Q: The target is a GNAT family acetyltransferase from Bradyrhizobium: MPGWGRFDDDELIGIIAFHDDWVEQLYVLPGAQGRGVGTELLDVAKGAFERLELWTFQRNSPARRFYEARGFALVEQTDVARNEEREPDARYLWTCKPLDLRPTVV

The starting minibinder is: PGRLGDSASARFLVEGDHVFVDLMVPEDYSEEMVRRAKDAMVEYLRRNFHPKEIDVEVHRVPN

Backbone model:
Amino acid sequence: MPGWGRFDDDELIGIIAFHDDWVEQLYVLPGAQGRGVGTELLDVAKGAFERLELWTFQRNSPARRFYEARGFALVEQTDVARNEEREPDARYLWTCKPLDLRPTVV
Amino acid sequence: PGRLGDSASARFLVEGDHVFVDLMVPEDYSEEMVRRAKDAMVEYLRRNFHPKEIDVEVHRVPN
Repeated sequence: MPGWGRFDDDELIGIIAFHDDWVEQLYVLPGAQGRGVGTELLDVAKGAFERLELWTFQRNSPARRFYEARGFALVEQTDVARNEEREPDARYLWTCKPLDLRPTVV
Repeated sequence: PGRLGDSASARFLVEGDHVFVDLMVPEDYSEEMVRRAKDAMVEYLRRNFHPKEIDVEVHRVPN
């Protein structure tokens, strides 16, 4: 399982870990958020794969906004009945060549 | 801060109970800065993956 760590000088401020084309971990220190660290780490994974998938909790609005702003699309949601001991999840998909859905002139 | 080339970075691979780390540091880091960066990476990996062994290779990279 490969991963990448980002530092500010000698302080570890962010981590990404992925298994195949799945993002397993993406963590950015709260004090380092908003500085492009998460984007930089995500770009490492995007450089390695033609597509990426991940799960995040449906209630985690900051994470969902972050991924959506960076080209991830919601493709699946679980409900409470499937995961009685866990929160509902949302699955996101990114592809290196997203489909162009704008109308084409004939 | 904010550019990868101006700060340390680490690449790691988790294989079973073993973790391999390549730590890239700017060549102008002091030995203490290198040690602190290495320790921070090792501490994170120990907490999150519980490996039996972590091998770290340090690479000084020209700016």

Where do they meet?

A: The binder's first strand and preceding loop pair with the target strand from Met1 to Phe7. The binder's helix covers target Phe7, Leu12 and Ile15 and reaches an acidic loop at Asp9 and Asp10. All structures and binding effects here are computed predictions, not experimental findings.

Q: The starting design is our baseline. What about binder Ser7 to Glu with Phe12 to Leu? Ser7 grazes target residues 6 to 9. Phe12 pairs backbones with target Gly3 and rests on Gly3, Trp4, Ile15 and Ala17.

A: Predicted binding is much weaker, and no reliable pose emerges. Losing the broad ring or adding acid near the target's aspartates could each be responsible.

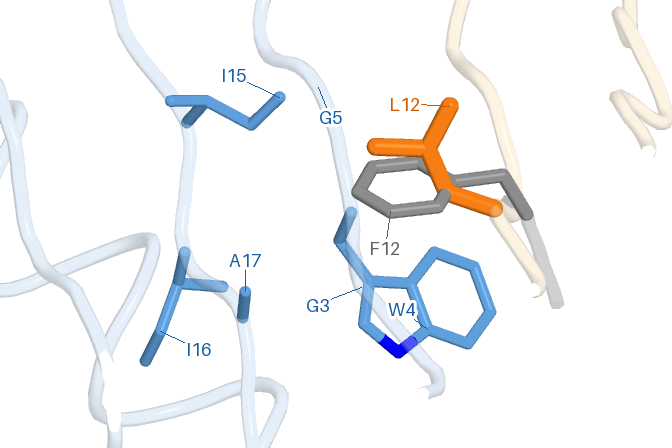
Phe12 to Leu beside target Gly3, Trp4, Ile15 and Ala17, with the old side chain gray, the new one orange and target residues blue. Throughout, dashed lines are the polar contacts of just the one model drawn; the text follows the consensus of the predictions, so the two can differ.

Q: Try Pro1 to Tyr, Ser7 to Asp, Met24 to Gln and Phe49 to Tyr. Pro1 and Ser7 only brush the target, Met24 lies on its Trp4, and Phe49 on its Met1.

A: This mutant is expected to be a weaker binder. Asp7 forms a salt bridge with target Arg6 but sits near the like charges of Asp8 and Asp9. Tyr49 keeps its contact, Tyr1 has none, and Gln24 and binder Ser9 leave target Trp4. Repulsion and lost packing may outweigh the bridge.

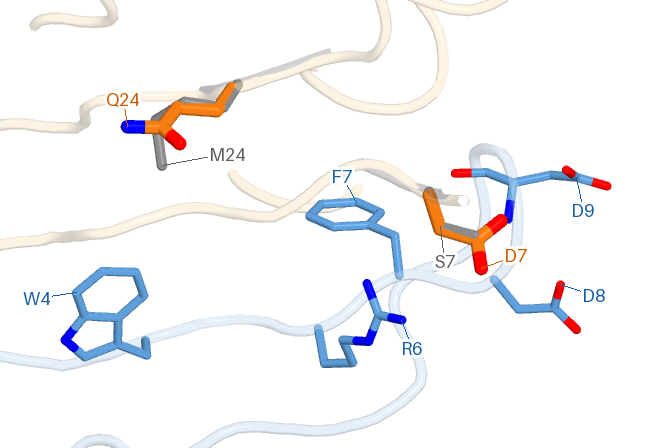
Ser7 to Asp and Met24 to Gln, with target Trp4, Arg6, Asp8 and Asp9.

Q: And His18 to Arg with Val19 to Ala? Both lie in the second strand, without steady target contact.

A: The pair is predicted to improve binding and enters the baseline. Neither new residue engages the target. Binder Leu4 gains a backbone hydrogen bond to target Arg6, and Phe12 shifts from target Ile15 toward Pro2, but other packing is lost, so contacts offer no clear explanation.

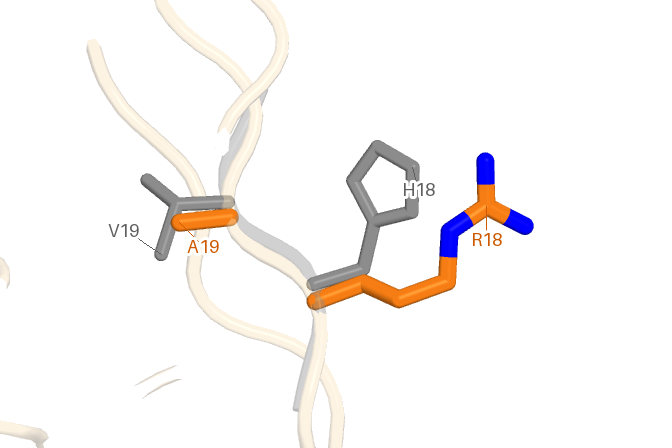
His18 to Arg and Val19 to Ala, with no target residue close enough to draw.

Q: Ser7 now touches target Asp8 and hydrogen-bonds to the Asp9 backbone, while binder Asp28 has no lasting contact. What of Ser7 to Gly with Asp28 to Ser?

A: Predicted binding is weaker. Gly7 only skims the target and Ser28 stays clear. Losing serine's hydrogen bond may matter, though the two mutations aren't separated.

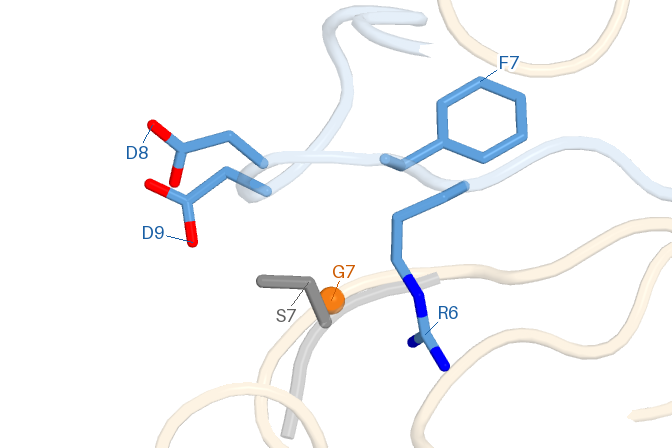
Ser7 to Gly beside target Arg6, Phe7, Asp8 and Asp9.

Q: Consider Leu4 to Phe, Phe12 to Leu, Tyr44 to Phe and His50 to Lys. Leu4 bonds to target Arg6, Phe12 covers Pro2 through Trp4, Tyr44 touches Ile15 and hydrogen-bonds to Gln25, and His50 is free.

A: This is expected to be a far weaker binder. Leu12 keeps the backbone pairing but leaves target Pro2 and Trp4. Phe44, lacking a hydroxyl, cannot bond to Gln25, and Phe4 only grazes Arg6. These losses plausibly add up.

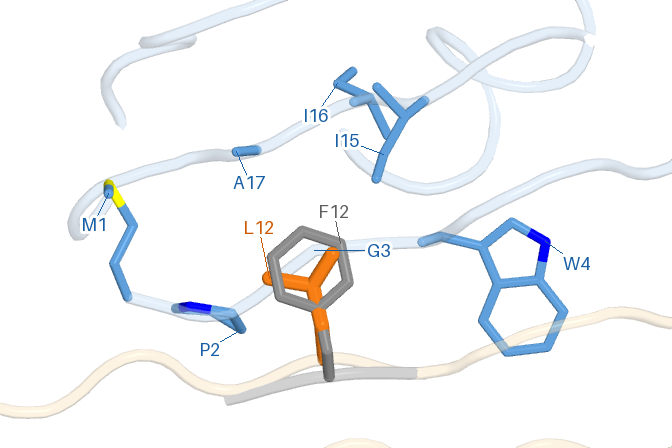
Phe12 to Leu among target Pro2, Gly3, Trp4 and Ile15.

Q: How about Phe12 to Ile, Tyr29 to Gln and Arg36 to Phe? Besides Phe12's strand contacts, this involves Tyr29's hydrogen bond to the target Asp9 backbone and Arg36's salt bridge with Asp10.

A: They are predicted to impair binding severely, leaving no trustworthy pose. Removing a ring and a complementary charge may loosen both the strand and helix contacts.

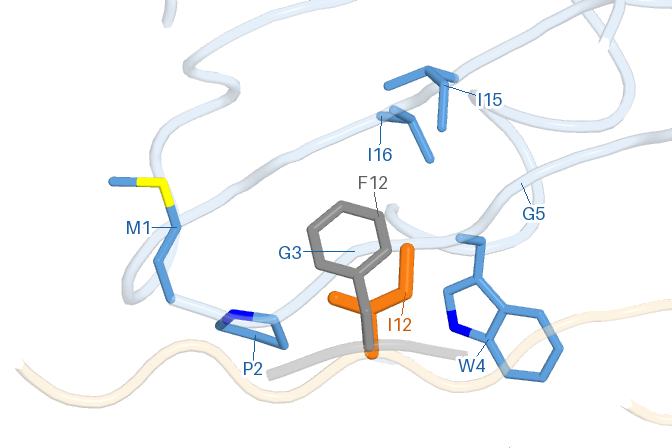
Phe12 to Ile, overlaid on the earlier design's pose, near target Pro2, Gly3 and Trp4.

Q: What do Leu4 to Tyr and Met33 to Tyr do? Leu4 has its bond to target Arg6, and Met33 leans on Asp9.

A: Predicted binding is weaker. Tyr33 touches both target Asp9 and Asp10, but Tyr4 loses the bond to Arg6. Perhaps the ring displaces the binder's loop.

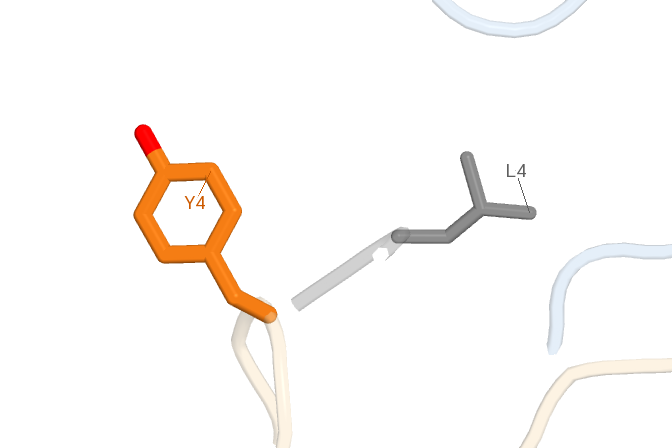
Leu4 to Tyr, with the old binder overlaid on the new pose and no target residue close enough to draw.

Q: Take Ala10 to Val, Phe12 to Met, Arg36 to Gln and Met41 to Phe. Ala10 and Phe12 pair with target Gly5 and Gly3, Arg36 bridges to Asp10, and Met41 contacts Phe7, Leu12 and Ile15.

A: A much weaker binder is expected, with no dependable pose. Added bulk at 10 and 41 could crowd the interface, while the ring at 12 and charge at 36 disappear.

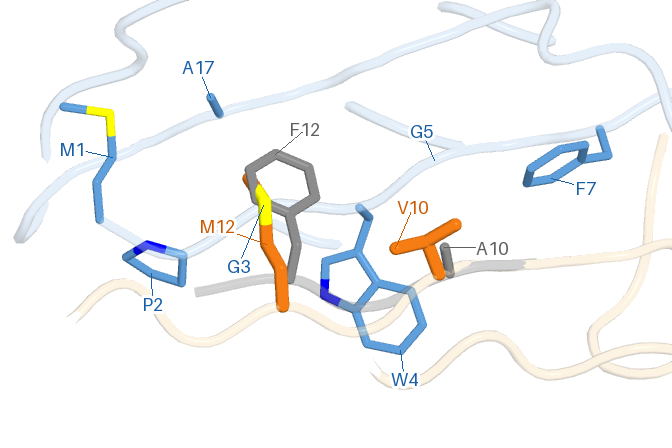
Phe12 to Met and Ala10 to Val, overlaid on the earlier design's pose, along target Gly3, Trp4, Gly5 and Phe7.

Q: Next are Ser7 to Gln, Ala10 to Pro and Leu13 to Val. Ser7 meets target Asp8 and Asp9, Ala10 pairs with Gly5, and Leu13 covers Met1 and Pro2.

A: Predicted binding is far weaker, and the model settles on no convincing pose. Proline lacks the amide hydrogen used in strand pairing, making it a likely contributor.

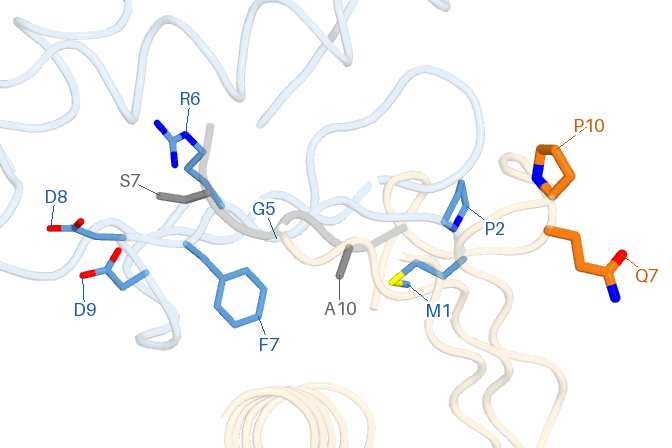
Ala10 to Pro and Ser7 to Gln, overlaid on the earlier design's pose, beside target Gly5 through Asp9.

Q: What about Phe12 to Tyr with Val14 to Met? Phe12 lies over target Pro2 through Trp4, and Val14 pairs backbones with Met1.

A: The combination is predicted to impair binding. Both backbone pairings survive and Met14 adds packing on target Met1, but Tyr12 leaves Trp4 and binder Leu4 releases Arg6. Even an added hydroxyl may shift the ring unfavorably.

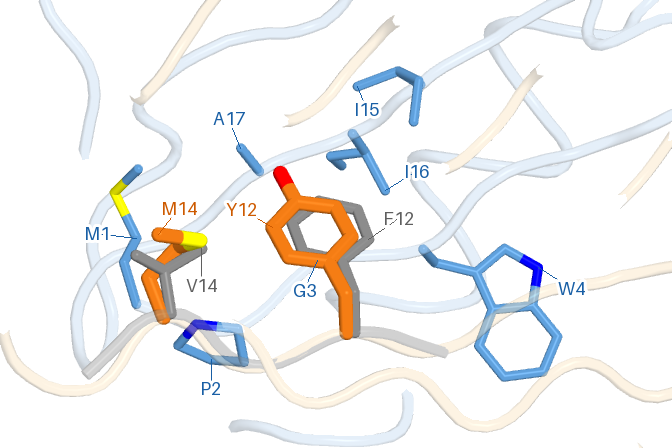
Phe12 to Tyr and Val14 to Met, with target Met1, Pro2, Gly3 and Trp4.

Q: Now Leu4 to Val, Val14 to Ile, Met33 to Gln and Ala40 to Val. The originals meet target Arg6, Met1 and Asp9, respectively, with Ala40 just brushing Phe7 and Leu12.

A: This mutant is expected to be a weaker binder. Ile14 gains packing on target Met1, and Val40 on Phe7 and Leu12. However, Val4 disengages, Gln33 leaves Asp9, and binder Ala37 and Met41 lose packing, which may outweigh those gains.

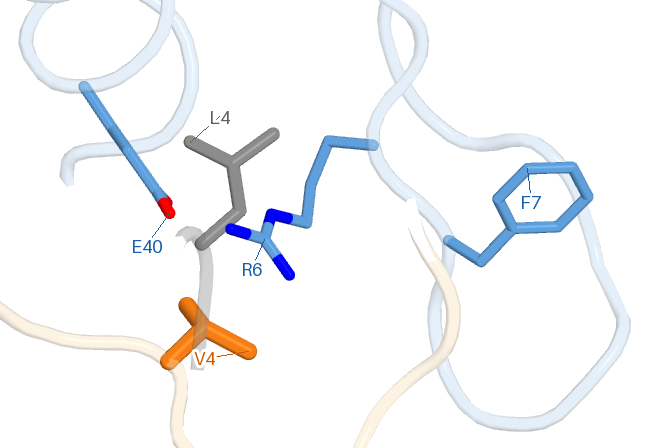
Leu4 to Val, with the old binder overlaid on the new pose, near target Arg6, Phe7 and Glu40.

Q: Suppose we combine Ser7 to Gly, Ala8 to Pro and Tyr29 to Met. Ser7 and Tyr29 hydrogen-bond to the target Asp9 backbone, and Ala8 pairs with Phe7.

A: Predicted binding is stronger, and all three join the baseline. Both bonds to Asp9 go, so neither seems essential. Pro8 keeps the pairing, presumably through its carbonyl, and touches target Phe7 and Asp9. Met29 rests on Asp9, and binder Leu4 reaches target Trp4 and Val44. Proline may stiffen the loop usefully; Gly7 appeared in a weaker mutant earlier, so context seems to matter.

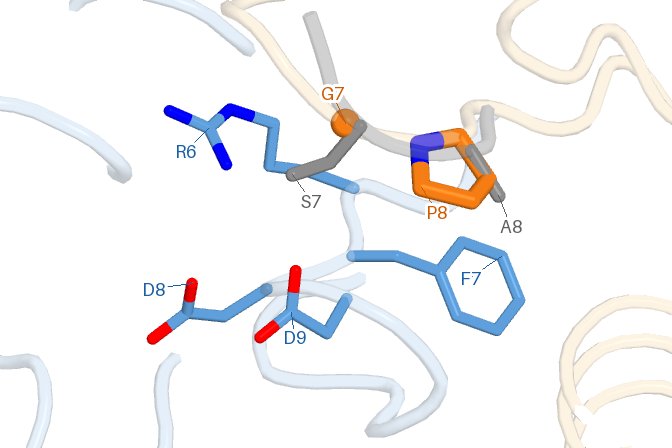
Ala8 to Pro and Ser7 to Gly beside target Arg6, Phe7, Asp8 and Asp9.

Q: And Leu13 to Asn, Met24 to Ala, Arg36 to Gln and Tyr44 to His? Leu13 covers target Met1 and Pro2, Met24 touches Trp4, Arg36 bridges to Asp10, and Tyr44 meets Leu12, Ile15 and Gln25.

A: These are predicted to impair binding. His44 preserves the hydrogen bond to target Gln25, and Asn13 adds one to the Met1 backbone. The likelier costs are the vanished salt bridge and lost packing on Met1 and Trp4.

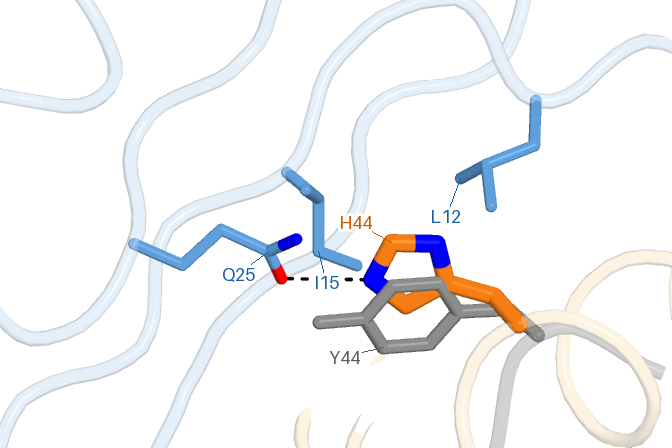
Tyr44 to His with target Leu12, Ile15 and Gln25.

Q: What follows from Asp6 to Glu with Phe12 to Thr? Asp6 grazes target Arg6, while Phe12 spans Pro2 through Trp4.

A: Predicted binding is much weaker. Thr12 keeps the pairing and adds a hydrogen bond to the target Gly3 backbone, but the ring's packing is gone. Glu6 makes no steady contact, and binder Leu4 leaves target Trp4 and Arg6. A polar bond seems a poor replacement for a broad nonpolar surface.

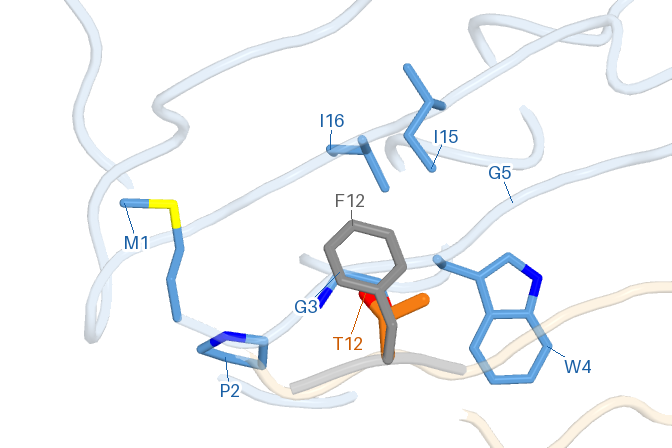
Phe12 to Thr beside target Pro2, Gly3 and Trp4.

Q: Try Arg11 to Tyr with Tyr44 to Gln. Arg11 lies against target Trp4, and Tyr44 rests on Leu12 and Ile15 while bonding to Gln25.

A: The mutant is expected to be a far weaker binder. Tyr11 touches target Pro2 and Trp4. Gln44 retains Leu12 and Ile15 but loses Gln25, which binder Asn48 picks up, and binder Leu4 loses its hold. Either the missing ring at 44 or the shifted loop could be responsible.

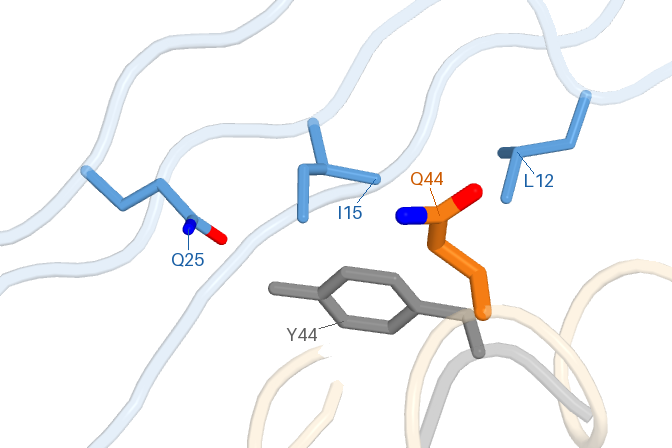
Tyr44 to Gln with target Leu12, Ile15 and Gln25.

Q: How about Gly2 to Lys, Phe49 to Tyr, Ile54 to Val and His59 to Phe? Gly2 skims target Trp4, Phe49 touches Met1, and the other two have no steady contact.

A: Together they are predicted to improve binding, so the baseline takes all four. Tyr49 stays on target Met1, the others make no lasting contact, and binder Tyr44 stops packing against Gln25 while keeping its hydrogen bond. The contacts don't explain the gain, and Tyr49 also featured in a weaker mutant.

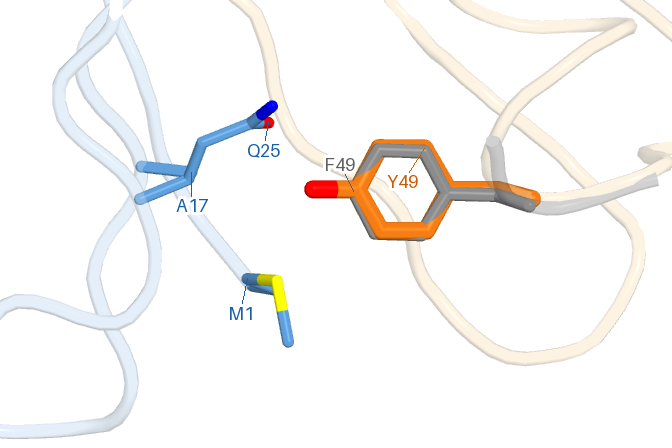
Phe49 to Tyr near target Met1, Ala17 and Gln25.

Q: Consider Ala10 to Ser, Phe12 to Ser, Leu23 to Trp and Arg36 to Lys. Ala10 and Phe12 pair with the target strand, Leu23 touches its Phe7, and Arg36 bridges to its Asp10.

A: Predicted binding is far weaker, with no credible pose. Lysine keeps the charge, so suspicion falls more on the serines stripping nonpolar surface or tryptophan crowding target Phe7.

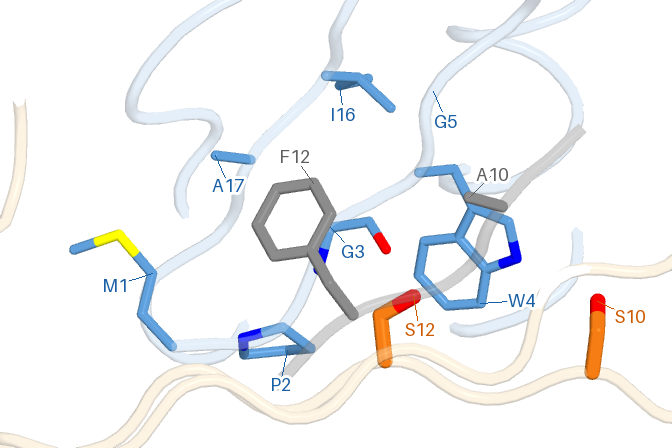
Phe12 to Ser and Ala10 to Ser, overlaid on the earlier design's pose, along target Pro2 through Gly5.

Q: What of Leu4 to Phe, Ala10 to Leu, Met33 to Asp and Arg36 to Glu? Leu4 meets target Arg6 and Val44, Ala10 pairs with Gly5, Met33 covers Asp9 and Asp10, and Arg36 bridges to Asp10.

A: They are predicted to impair binding greatly. Phe4 spreads onto target Glu40 and Leu41, and Leu10 onto Trp4 and Phe7. But Asp33 and Glu36 both put negative charge beside target Asp10, and repulsion probably overwhelms the extra packing.

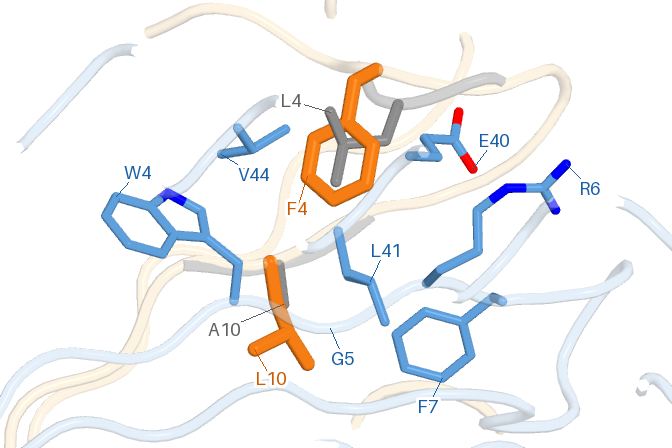
Leu4 to Phe and Ala10 to Leu, with target Trp4, Phe7, Glu40, Leu41 and Val44.

Q: And Pro8 to Tyr, Leu13 to Tyr and Ala40 to Met? Pro8 sits on target Phe7 and Asp9, Leu13 on Met1 and Pro2, and Ala40 brushes Phe7, Asp10 and Leu12.

A: A much weaker binder is expected. Tyr8 adds a hydrogen bond to the target Asp9 backbone and Met40 packs broadly, but Tyr13 hardly reaches Met1 or Pro2. Binder Phe12, Met29 and Arg36 also lose packing, suggesting that the extra bulk unsettles the fit.

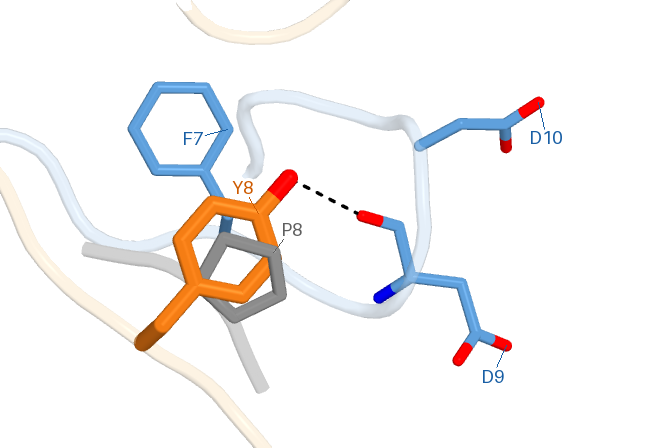
Pro8 to Tyr beside target Phe7, Asp9 and Asp10.

Q: Which design comes out best overall?

A: The baseline carrying Lys2, Gly7, Pro8, Arg18, Ala19, Met29, Tyr49, Val54 and Phe59. Its predicted binding is far stronger than the start's, and its interface is modelled with confidence: PKRLGDGPSARFLVEGDRAFVDLMVPEDMSEEMVRRAKDAMVEYLRRNYHPKEVDVEVFRVPN

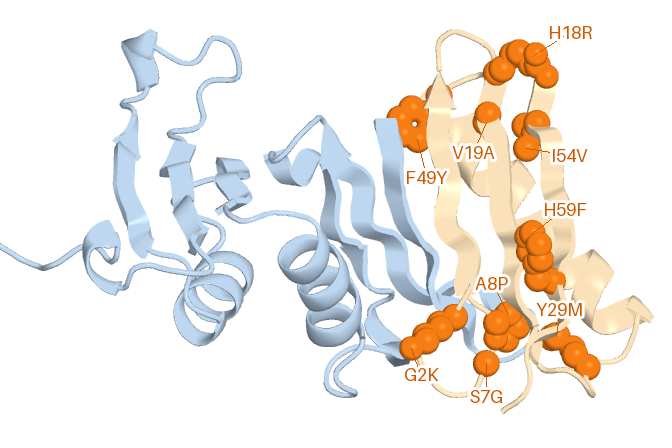
The final complex, with the target pale blue, the binder pale orange and side chains that differ from the start as orange spheres.

Q: What does this target want from a binder?

A: The predictions favor backbone pairing from binder positions 8, 10, 12 and 14 to target Phe7, Gly5, Gly3 and Met1. They favor proline at 8 alongside Gly7, a small alanine at 10, and especially phenylalanine at 12, whose flat ring can lie over target Gly3. Leucines suit 4 and 13, and Leu23, Ala37 and Met41 give nonpolar cover to target Phe7. Tyr44 supplies both a ring for target Leu12 and Ile15 and a hydroxyl for Gln25. The target's acidic loop suits methionines at 29 and 33 and a positive Arg36.

The predictions disfavor acids near that loop, proline within the pairing strand, and bulk that adds contacts while displacing others. Because the mutations always come in groups, each single-position preference remains an inference.